Mutating a nanobody against an EfeO-type cupredoxin-like domain

The starting design is a 116-residue nanobody that lies against its target, an EfeO-type cupredoxin-like domain-containing protein from Gammaproteobacteria, using its framework as well as its three CDR loops. All structures and outcomes described here are computed predictions, and none has been measured.

Target sequence: MGLIAGLSLGLSFPLHADNLPGFSLTAKDGRFLPEQIDIPAGQKVRLVVKNEGPGPEEFESSALNREKVILPGKSAEIFIGPLKPGTYDFYGEFHPQTARGRIVAR

Starting nanobody: EVKLVESGGGLVQPGGSLRLSCAASGSISSFILMGWYRQTPGKQRDLVADISSGGVTKYGDSVKGRFTISRDNTKNTVYLQMNSLKPEDTAVYYCYGVSWDMKLYWGQGTQVTVSS

A model of the two together, with the target as the first chain:
């Protein structure tokens, strides 16, 4: 008695894809808001930086080894990690005294 | 290496005029945006004006109507005509450019002093 092989194509269930956790940062009034972002350590994350200011801004972090120019009215995605637990400072190259913040990985 | 070099700064009386220029030198890349920020001692840098490769301008509120920005794309040069200068315009003026590959360049700055 022969086996009948069923040719059912696998259904494309929506997987619980390991979607990257997403975080938001806004450049406005010469500042980054919020000034602190908490992220999970050991996991890659997506940071979306939106520039609401009248001129360009650059997200700058030597601790994260990231730099990204964001034109006025635009957004940029910055992928971070996996990071060890710790604090990772960043600043805005166009407003280095006021546009400052930190990412805390825990 | 690309360098931005400012010129045209100096000392001027209130109500006077100055014209700044900023030219790119070295291996030339096109800029999608060129402009000026200024640094007053003890304050953050503020946008003065910038201009896109397509000629779209933006001005800081404190200079609108008094300053005019223009550019010559064939020379990678930006100009700032500063009229009706006030003591509050005293600052170091920094040229900047954003290239098409989204890299940022700064000039070394030129001092403008408006002294009554």
């Amino acid at each position: 008695m022969g086996l009948i092989a069923g040719l059912s194509l696998g259904l494309s269930f929506p997987l619980h894809a390991d979607n990257l956790p997403g975080f938001s940062l806004t450049a406005k009034d010469g500042r980054f808001l919020p000034e602190q972002i908490d992220i999970p350590a050991g996991q890659k994350v997506r940071l979306v930086v939106k520039n609401e200011g009248p001129g360009p801004e650059e997200f700058e972090s030597s601790a994260l080894n990231r730099e990204k120019v964001i034109l006025p009215g635009k957004s940029a995605e910055i992928f971070i990690g996996p990071l060890k637990p710790g604090t990772y400072d960043f600043y805005g190259e166009f407003h280095p005294q006021t546009a400052r913040g930190r990412i805390v990985a825990r | 290496e690309v360098k931005l070099v400012e010129s045209g700064g100096g000392l001027v009386q209130p109500g006077g005029s100055l014209r700044l220029s900023c030219a790119a030198s070295g291996s030339i890349s096109s800029f999608i945006l060129m402009g000026w920020y200024r640094q007053t001692p003890g304050k953050q840098r503020d946008l003065v004006a910038d201009i896109s490769s397509g000629g779209v301008t933006k001005y800081g509120d404190s200079v609108k109507g008094r300053f005019t920005i223009s550019r010559d794309n064939t020379k990678n040069t930006v100009y700032l005509q500063m009229n009706s200068l006030k003591p509050e315009d005293t600052a170091v003026y920094y040229c900047y450019g954003v290239s098409w590959d989204m890299k940022l360049y700064w000039g070394q700055g030129t001092q403008v002093t408006v002294s009554s």

Numbering runs sequentially along each chain and follows no antibody scheme. The binder's Tyr37, Tyr96, Leu104 and Trp106 gather around target Phe94, with Leu104 also reaching target Glu58 and Glu93. Binder Leu33 and Tyr96 rest on target Pro56, while Val98 and Met102 of CDR3 cover target Val69, the methionine extending to target Leu71. Framework Gln44 and Leu47 meet target Thr98 and Pro54 respectively, and Lys58 of CDR2 hydrogen-bonds to the backbone of that proline. All mutations are in the binder, and each trial is compared with the baseline, the best design up to that point.

Trial 1 puts tyrosine in place of Leu33, lysine in place of Met102 and arginine in place of Leu104. The variant's predicted grip on the target loosens. No reliable pose emerges, so the new contacts are unknown. The old side chains covered target Pro56, Val69, Leu71 and Phe94, and placing charges over this nonpolar surface may be costly, although no single mutation can be blamed.

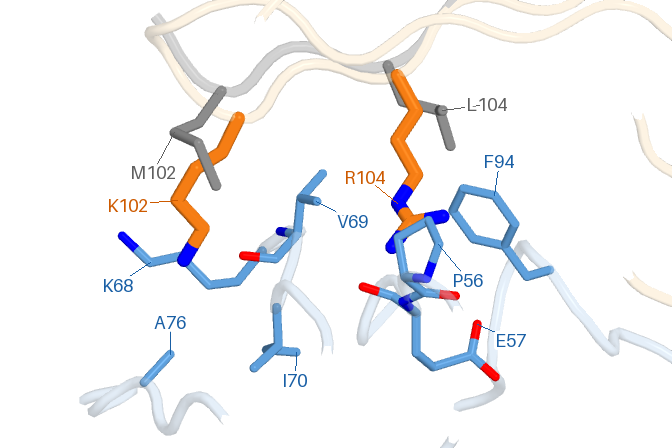
Arginine in place of Leu104 and lysine in place of Met102, laid onto the earlier pose, with old side chains gray, new ones orange and target residues, including Val69 and Phe94, blue. Only one of the repeated predictions is pictured each time, with dashes for its possible hydrogen bonds; a bond that most other predictions lack is treated as absent in the text.

For trial 2, methionine in place of Tyr96, the call is that predicted binding is up. The tyrosine in CDR3 touched target Pro56 and Phe94, whereas methionine keeps only Phe94. Binder Leu33 also eases off target Pro56, but binder Gln44 gains contact with target His95 and Gln97, including a hydrogen bond to the latter's backbone. A slimmer, flexible side chain plausibly lets the framework settle against this target loop. The variant becomes the baseline.

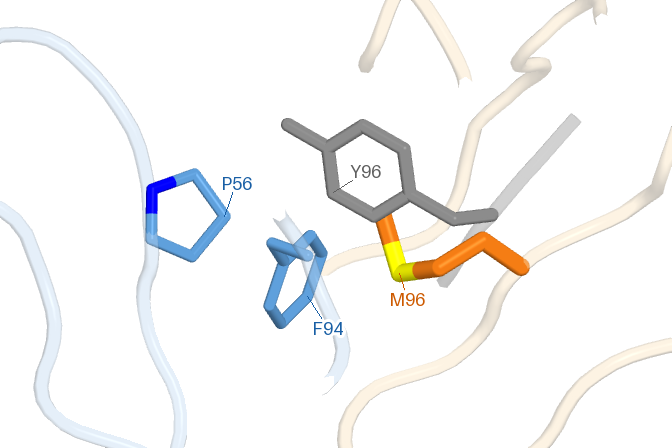
Methionine in place of Tyr96, beside target Pro56 and Phe94.

Trial 3 enters leucine in place of Ile32, phenylalanine in place of Leu33 and alanine in place of Met102; relative to the baseline, modelled binding deteriorates. The pose shifts, bringing the new CDR1 residues onto target Gly55, Pro56, Leu71 and Pro72. Alanine, however, lacks the baseline methionine's contact with target Lys68 and its backbone hydrogen bond to target Val69, and binder Gln44 and Lys58 lose hydrogen bonds too. The added packing apparently fails to repay these losses.

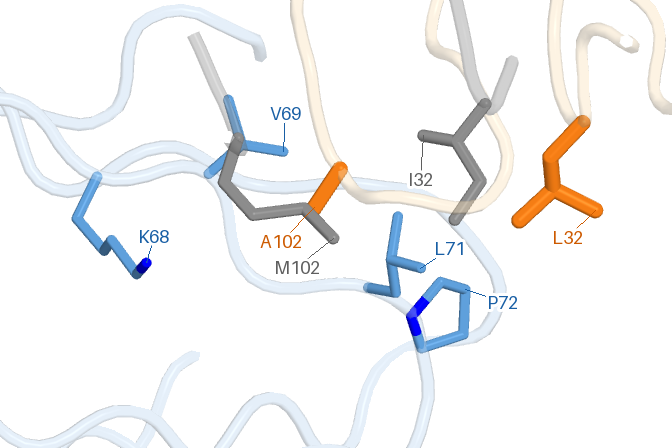
Alanine in place of Met102 and leucine in place of Ile32, with target Lys68, Val69, Leu71 and Pro72.

In trial 4, with only leucine in place of Ile32, the predicted grip slackens. Isoleucine just grazes target Leu71, and leucine makes no lasting contact. So marginal a contact hardly explains the result, though the altered branching might affect how CDR1 sits.

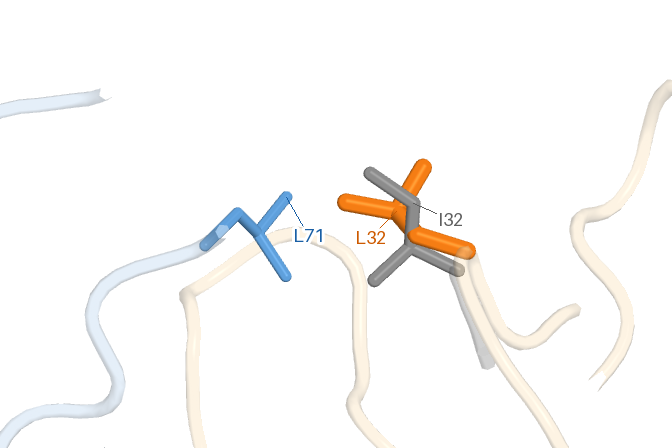
Leucine in place of Ile32, near target Leu71.

Trial 5 combines proline in place of Ile32, leucine in place of Met102 and tyrosine in place of Leu104, and predicted binding is sharply down. The variant cannot be placed with confidence. Proline may distort CDR1, or tyrosine may crowd the space Leu104 fills beside target Glu58, Glu93 and Phe94, but these effects cannot be separated.

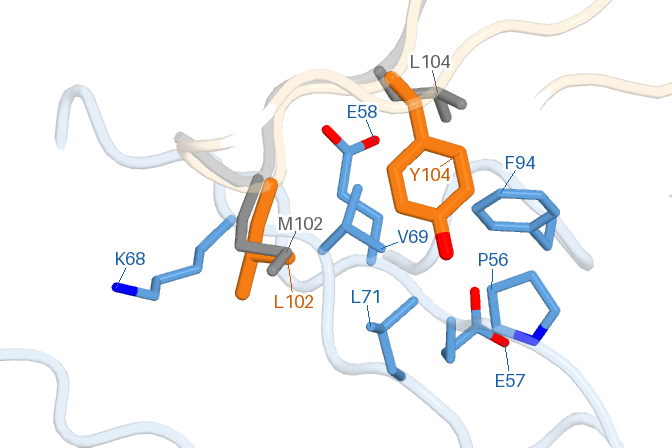
Leucine in place of Met102 and tyrosine in place of Leu104, laid onto the earlier pose beside target Glu58, Val69, Leu71 and Phe94.

Trial 6 has phenylalanine in place of Lys58; against the baseline, computed binding deteriorates greatly. Lysine donated a hydrogen bond to the backbone of target Pro54, which a phenyl ring cannot do, and no dependable pose remains. The result suggests that this stretch of backbone suits a flexible polar partner.

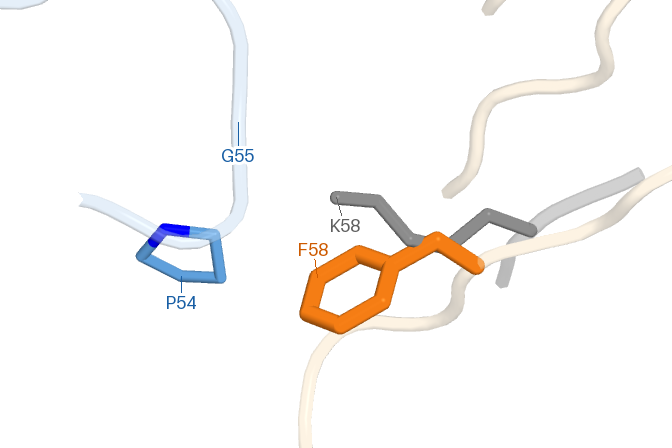
Phenylalanine in place of Lys58, with target Pro54 and Gly55.

Trial 7 sets tyrosine in place of Lys58, tyrosine in place of Met96 and tryptophan in place of Met102. The modelled grip loosens greatly, and the pose becomes uncertain. The variant removes the lysine that bonded to target Pro54, reverses the mutation of trial 2 beside target Phe94 and puts a bulky ring where methionine lay along target Lys68, Val69 and Leu71. Any of these could contribute.

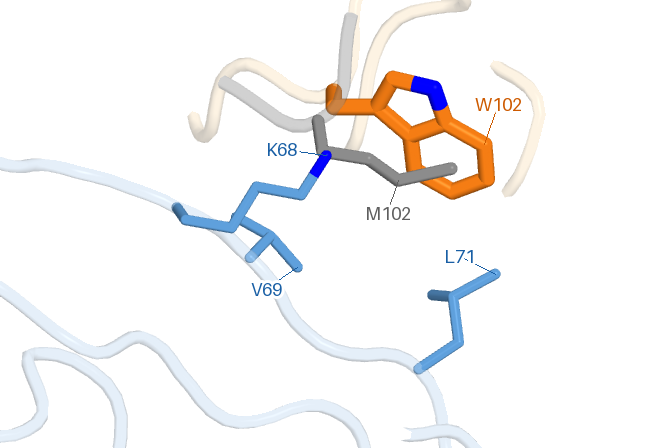
Tryptophan in place of Met102, with target Lys68, Val69 and Leu71.

For trial 8, serine in place of Val56, isoleucine in place of Val98 and threonine in place of Ser99, the prediction is that binding is up. Binder positions 56 and 99 make no steady contact before or after. Isoleucine keeps valine's contact with target Val69 and also reaches target Pro56, which binder Leu33 regains, although Met102 loses its backbone hydrogen bond. Better filling of a nonpolar gap by the extra carbon is a plausible reading, but it is not tested alone. All three mutations are carried forward.

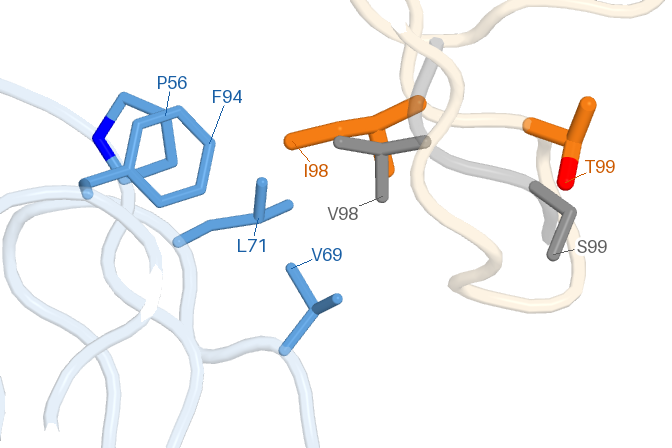
Isoleucine in place of Val98 and threonine in place of Ser99, with target Pro56, Val69, Leu71 and Phe94.

Trial 9 enters asparagine in place of Ser30, leucine in place of Ile32 and serine in place of Asp101; predicted binding persists about unchanged. Leucine now rests against target Leu71, while the other two positions stay off the target. The same leucine was unfavorable in trial 4, so its effect may depend on the surrounding sequence or be offset here. The baseline stands.

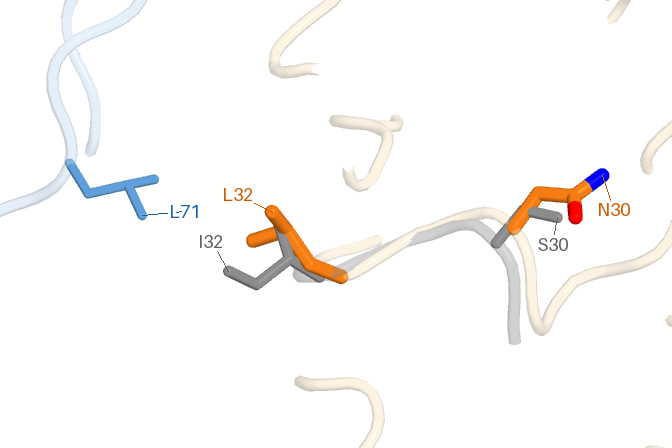
Leucine in place of Ile32 and asparagine in place of Ser30, with target Leu71.

Trial 10 puts tryptophan in place of Met96, leucine in place of Met102 and tyrosine in place of Leu104. The expected grip is far looser, and no trustworthy pose is found. Binder Met96 and Leu104 both lay against target Phe94, so enlarging them together may overfill the space around that ring.

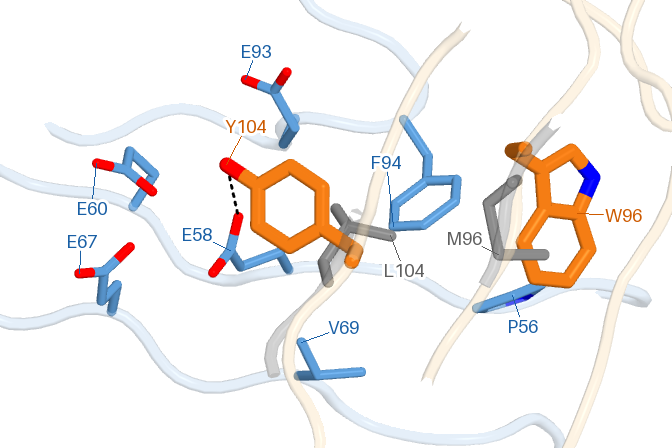
Tyrosine in place of Leu104 and tryptophan in place of Met96, with target residues including Pro56, Glu58, Glu93 and Phe94.

In trial 11, with valine in place of Ile32, glycine in place of Leu33 and arginine in place of Leu104, computed binding is steeply down. Arginine retains leucine's neighbors and forms salt bridges with target Glu58, Glu60 and Glu93. Yet glycine gives up target Pro56, valine makes no stable contact, and the pose shifts, with binder Gln44 losing its hydrogen bond to target Thr98. Charged groups must shed water to pair, so the bridges may earn too little to cover these losses.

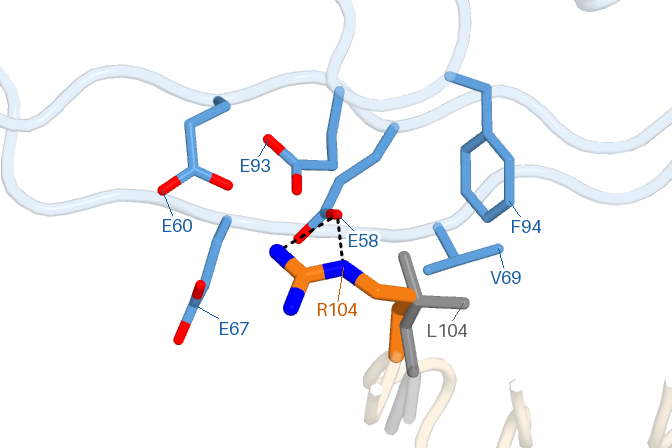
Arginine in place of Leu104, among target Glu58, Glu60, Glu93 and Phe94.

Trial 12 has glutamate in place of Lys58; relative to the baseline, predicted binding deteriorates. The hydrogen bond to the backbone of target Pro54 gives way to a glancing touch. A carboxylate cannot donate to a backbone carbonyl, a limitation it shares with the phenylalanine of trial 6 and one that may contribute to both results.

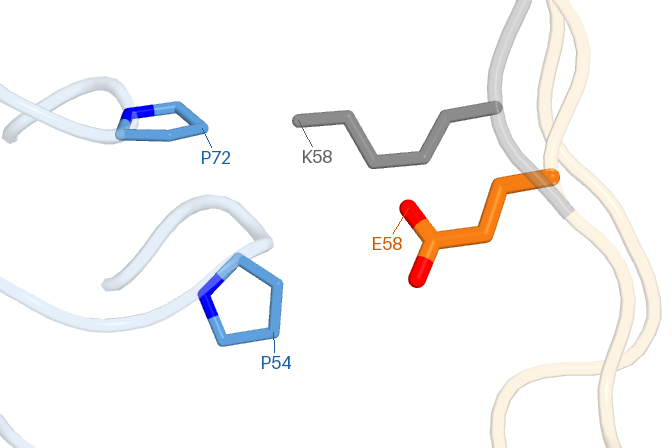
Glutamate in place of binder Lys58, with target Pro54 and Pro72.

In trial 13, with serine in place of Asp50, the modelled grip neither tightens nor loosens appreciably. Neither residue at this CDR2 position steadily touches the target. Binder Met102 gains target Val69, binder Leu104 leaves target Glu93, and binder Lys58 loses its hydrogen bond. That bond alone therefore seems insufficient to explain the preference for lysine. The mutation is not kept.

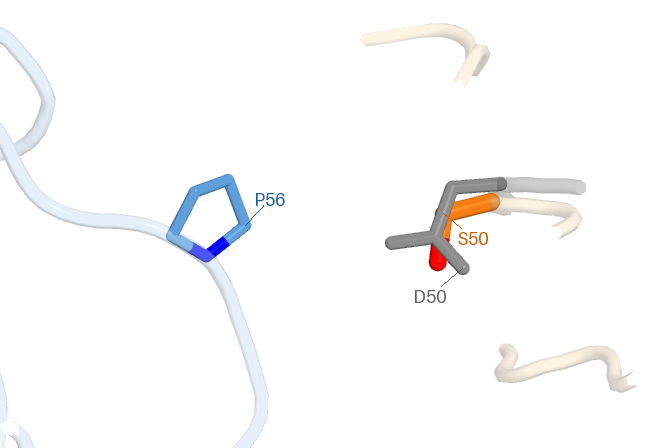
Serine in place of Asp50, with target Pro56.

For trial 14, leucine in place of Ser29, phenylalanine in place of Trp100 and serine in place of Asp101, the call is that predicted binding is up. None of these CDR1 and CDR3 positions holds a steady contact before or after, so the contacts do not explain the gain. An effect on loop shape, or the removal of a negative charge facing an acidic target, is conceivable. All three join the baseline.

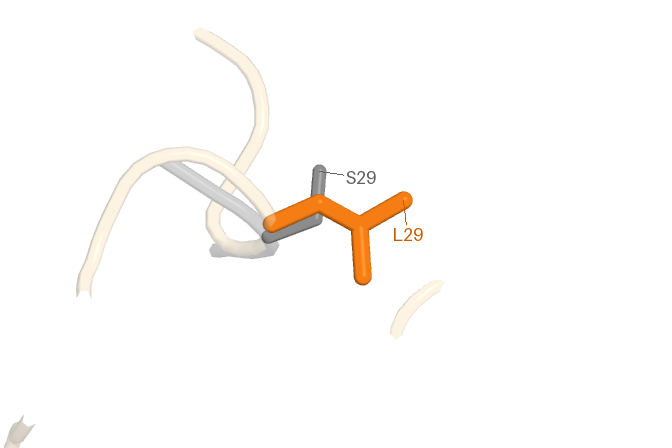
Leucine in place of Ser29, with no target residue close enough to be drawn.

Trial 15 enters histidine in place of Leu104; computed binding deteriorates severely. Histidine still lies against target Glu93 and Phe94 and now hydrogen-bonds to target Glu58. Because the mutation stands alone, it directly shows that the new bond does not compensate for losing leucine. The site probably rewards leucine's shape and nonpolar surface despite the acids nearby.

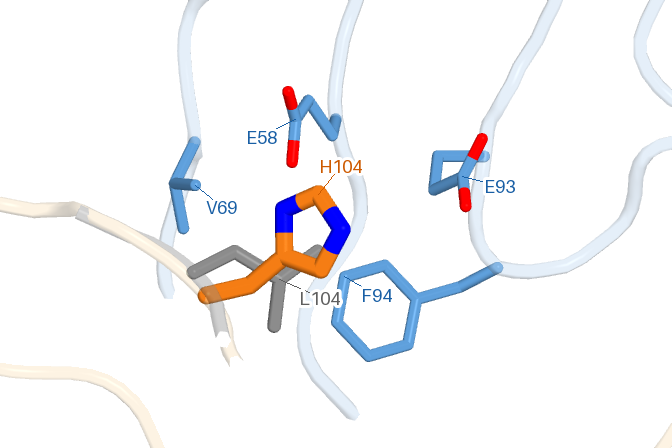
Histidine in place of Leu104, with target Glu58, Val69, Glu93 and Phe94.

In trial 16, with valine in place of Met102, the predicted grip loosens. Methionine reached target Leu71, whereas the shorter, beta-branched valine touches target Val69 instead. Reach toward Leu71 appears more useful here than further contact with a residue that binder Ile98 already covers.

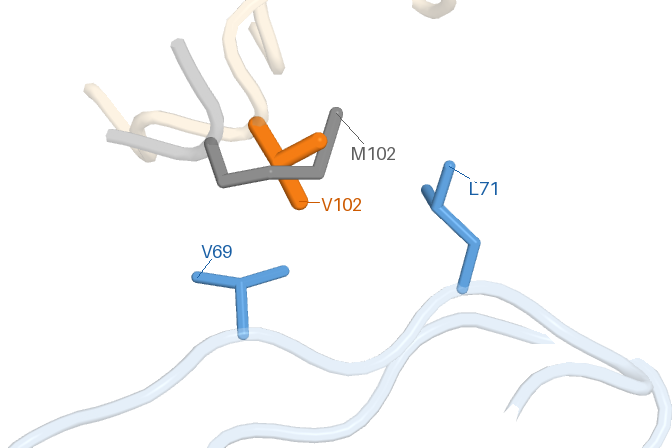
Valine in place of Met102, with target Val69 and Leu71.

Trial 17 brings serine in place of Gly55, tryptophan in place of Phe100 and leucine in place of Met102, and predicted binding is essentially flat. Leucine preserves the contact with target Leu71, consistent with a need for nonpolar reach, and the other two positions remain off the target. The return of tryptophan without evident cost hints that Phe100 is not essential. The baseline is retained.

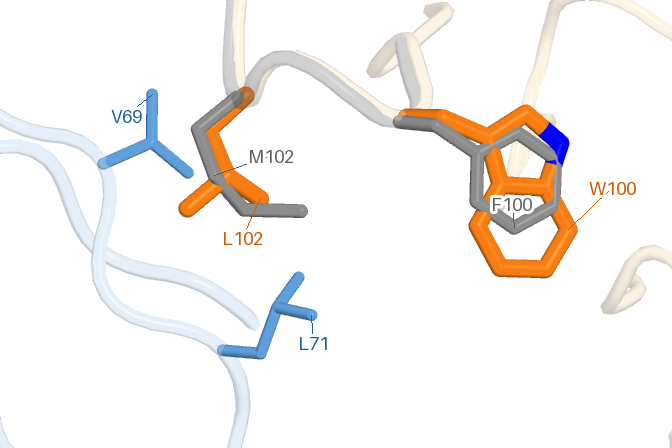
Leucine in place of Met102 and tryptophan in place of Phe100, with target Val69 and Leu71.

Trial 18 has methionine in place of Leu33, phenylalanine in place of Ile98 and valine in place of Leu104; modelled binding deteriorates greatly. The old residues spanned the site from target Pro56 and Leu71 to Phe94, and the variant finds no convincing pose. Every replacement is nonpolar, which suggests that size and shape matter as well as hydrophobicity.

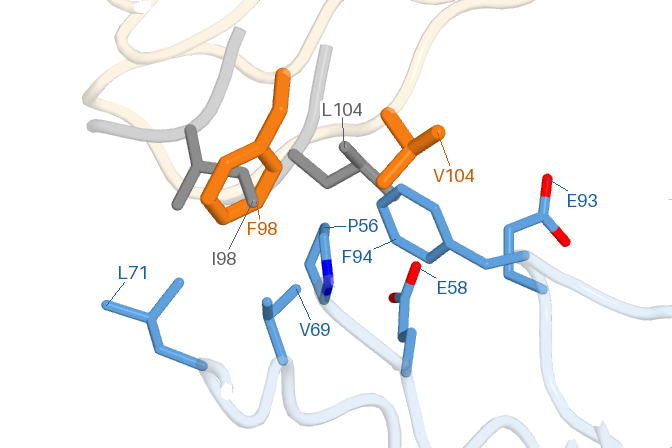
Valine in place of Leu104 and phenylalanine in place of Ile98, with target residues including Pro56, Val69, Leu71 and Phe94.

Trial 19 puts arginine in place of Leu33, lysine in place of Met102 and isoleucine in place of Leu104. The predicted grip loosens greatly, with no reliable placement on the target. Charges replace the side chains that covered target Pro56 and Leu71, and the branching changes beside target Phe94. As in trial 1, charge over nonpolar surface is a likely but unisolated cause.

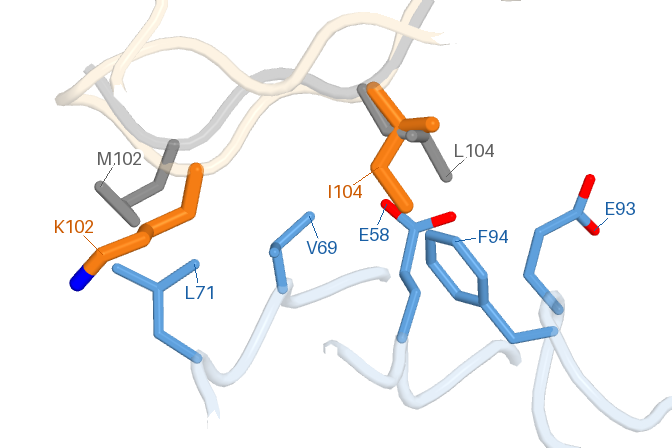
Isoleucine in place of Leu104 and lysine in place of Met102, laid onto the earlier pose beside target Glu58, Val69, Leu71, Glu93 and Phe94.

The best design overall is that of trial 14, which accumulates Leu29, Ser56, Met96, Ile98, Thr99, Phe100 and Ser101. It is predicted to bind far better than the starting nanobody, and its interface is modelled with confidence.

Final nanobody: EVKLVESGGGLVQPGGSLRLSCAASGSILSFILMGWYRQTPGKQRDLVADISSGGSTKYGDSVKGRFTISRDNTKNTVYLQMNSLKPEDTAVYYCMGITFSMKLYWGQGTQVTVSS

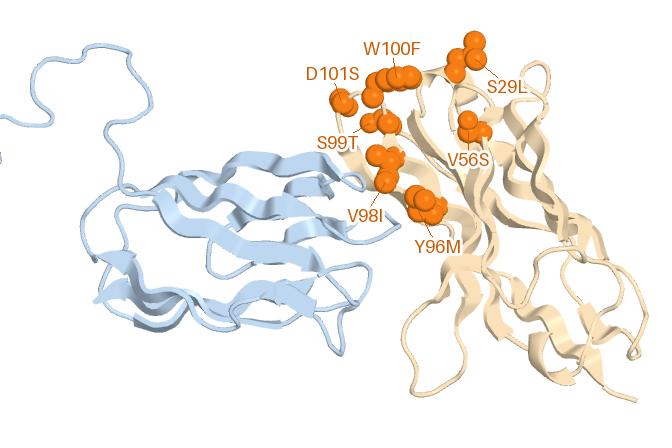
The whole final complex, with the target pale blue, the binder pale orange and the side chains that differ from the start as orange spheres.

The predictions favor a binder that surrounds target Phe94 with closely fitted side chains: aromatic Tyr37 and Trp106 from the framework, a flexible methionine at 96 and leucine at 104. Over target Pro56, Val69 and Leu71, they favor Leu33, Ile98 and a nonpolar residue with enough reach at 102, methionine or perhaps leucine. Hydrogen bonds complete the interface, from binder Gln44 to target Gln97 and Thr98, from binder Trp106 to target Glu93, and from binder Lys58 to the backbone of target Pro54.

They disfavor aromatic or acidic replacements for binder Lys58, bulky rings at 96 and short side chains at 102, and, on the evidence of combined mutations only, positive charges at 33 and 102. Every variant that replaces Leu104 is predicted to bind less well, even those that bond to the neighboring target glutamates. On this surface, the predictions favor preserving a snug nonpolar fit over adding polar contacts at its expense.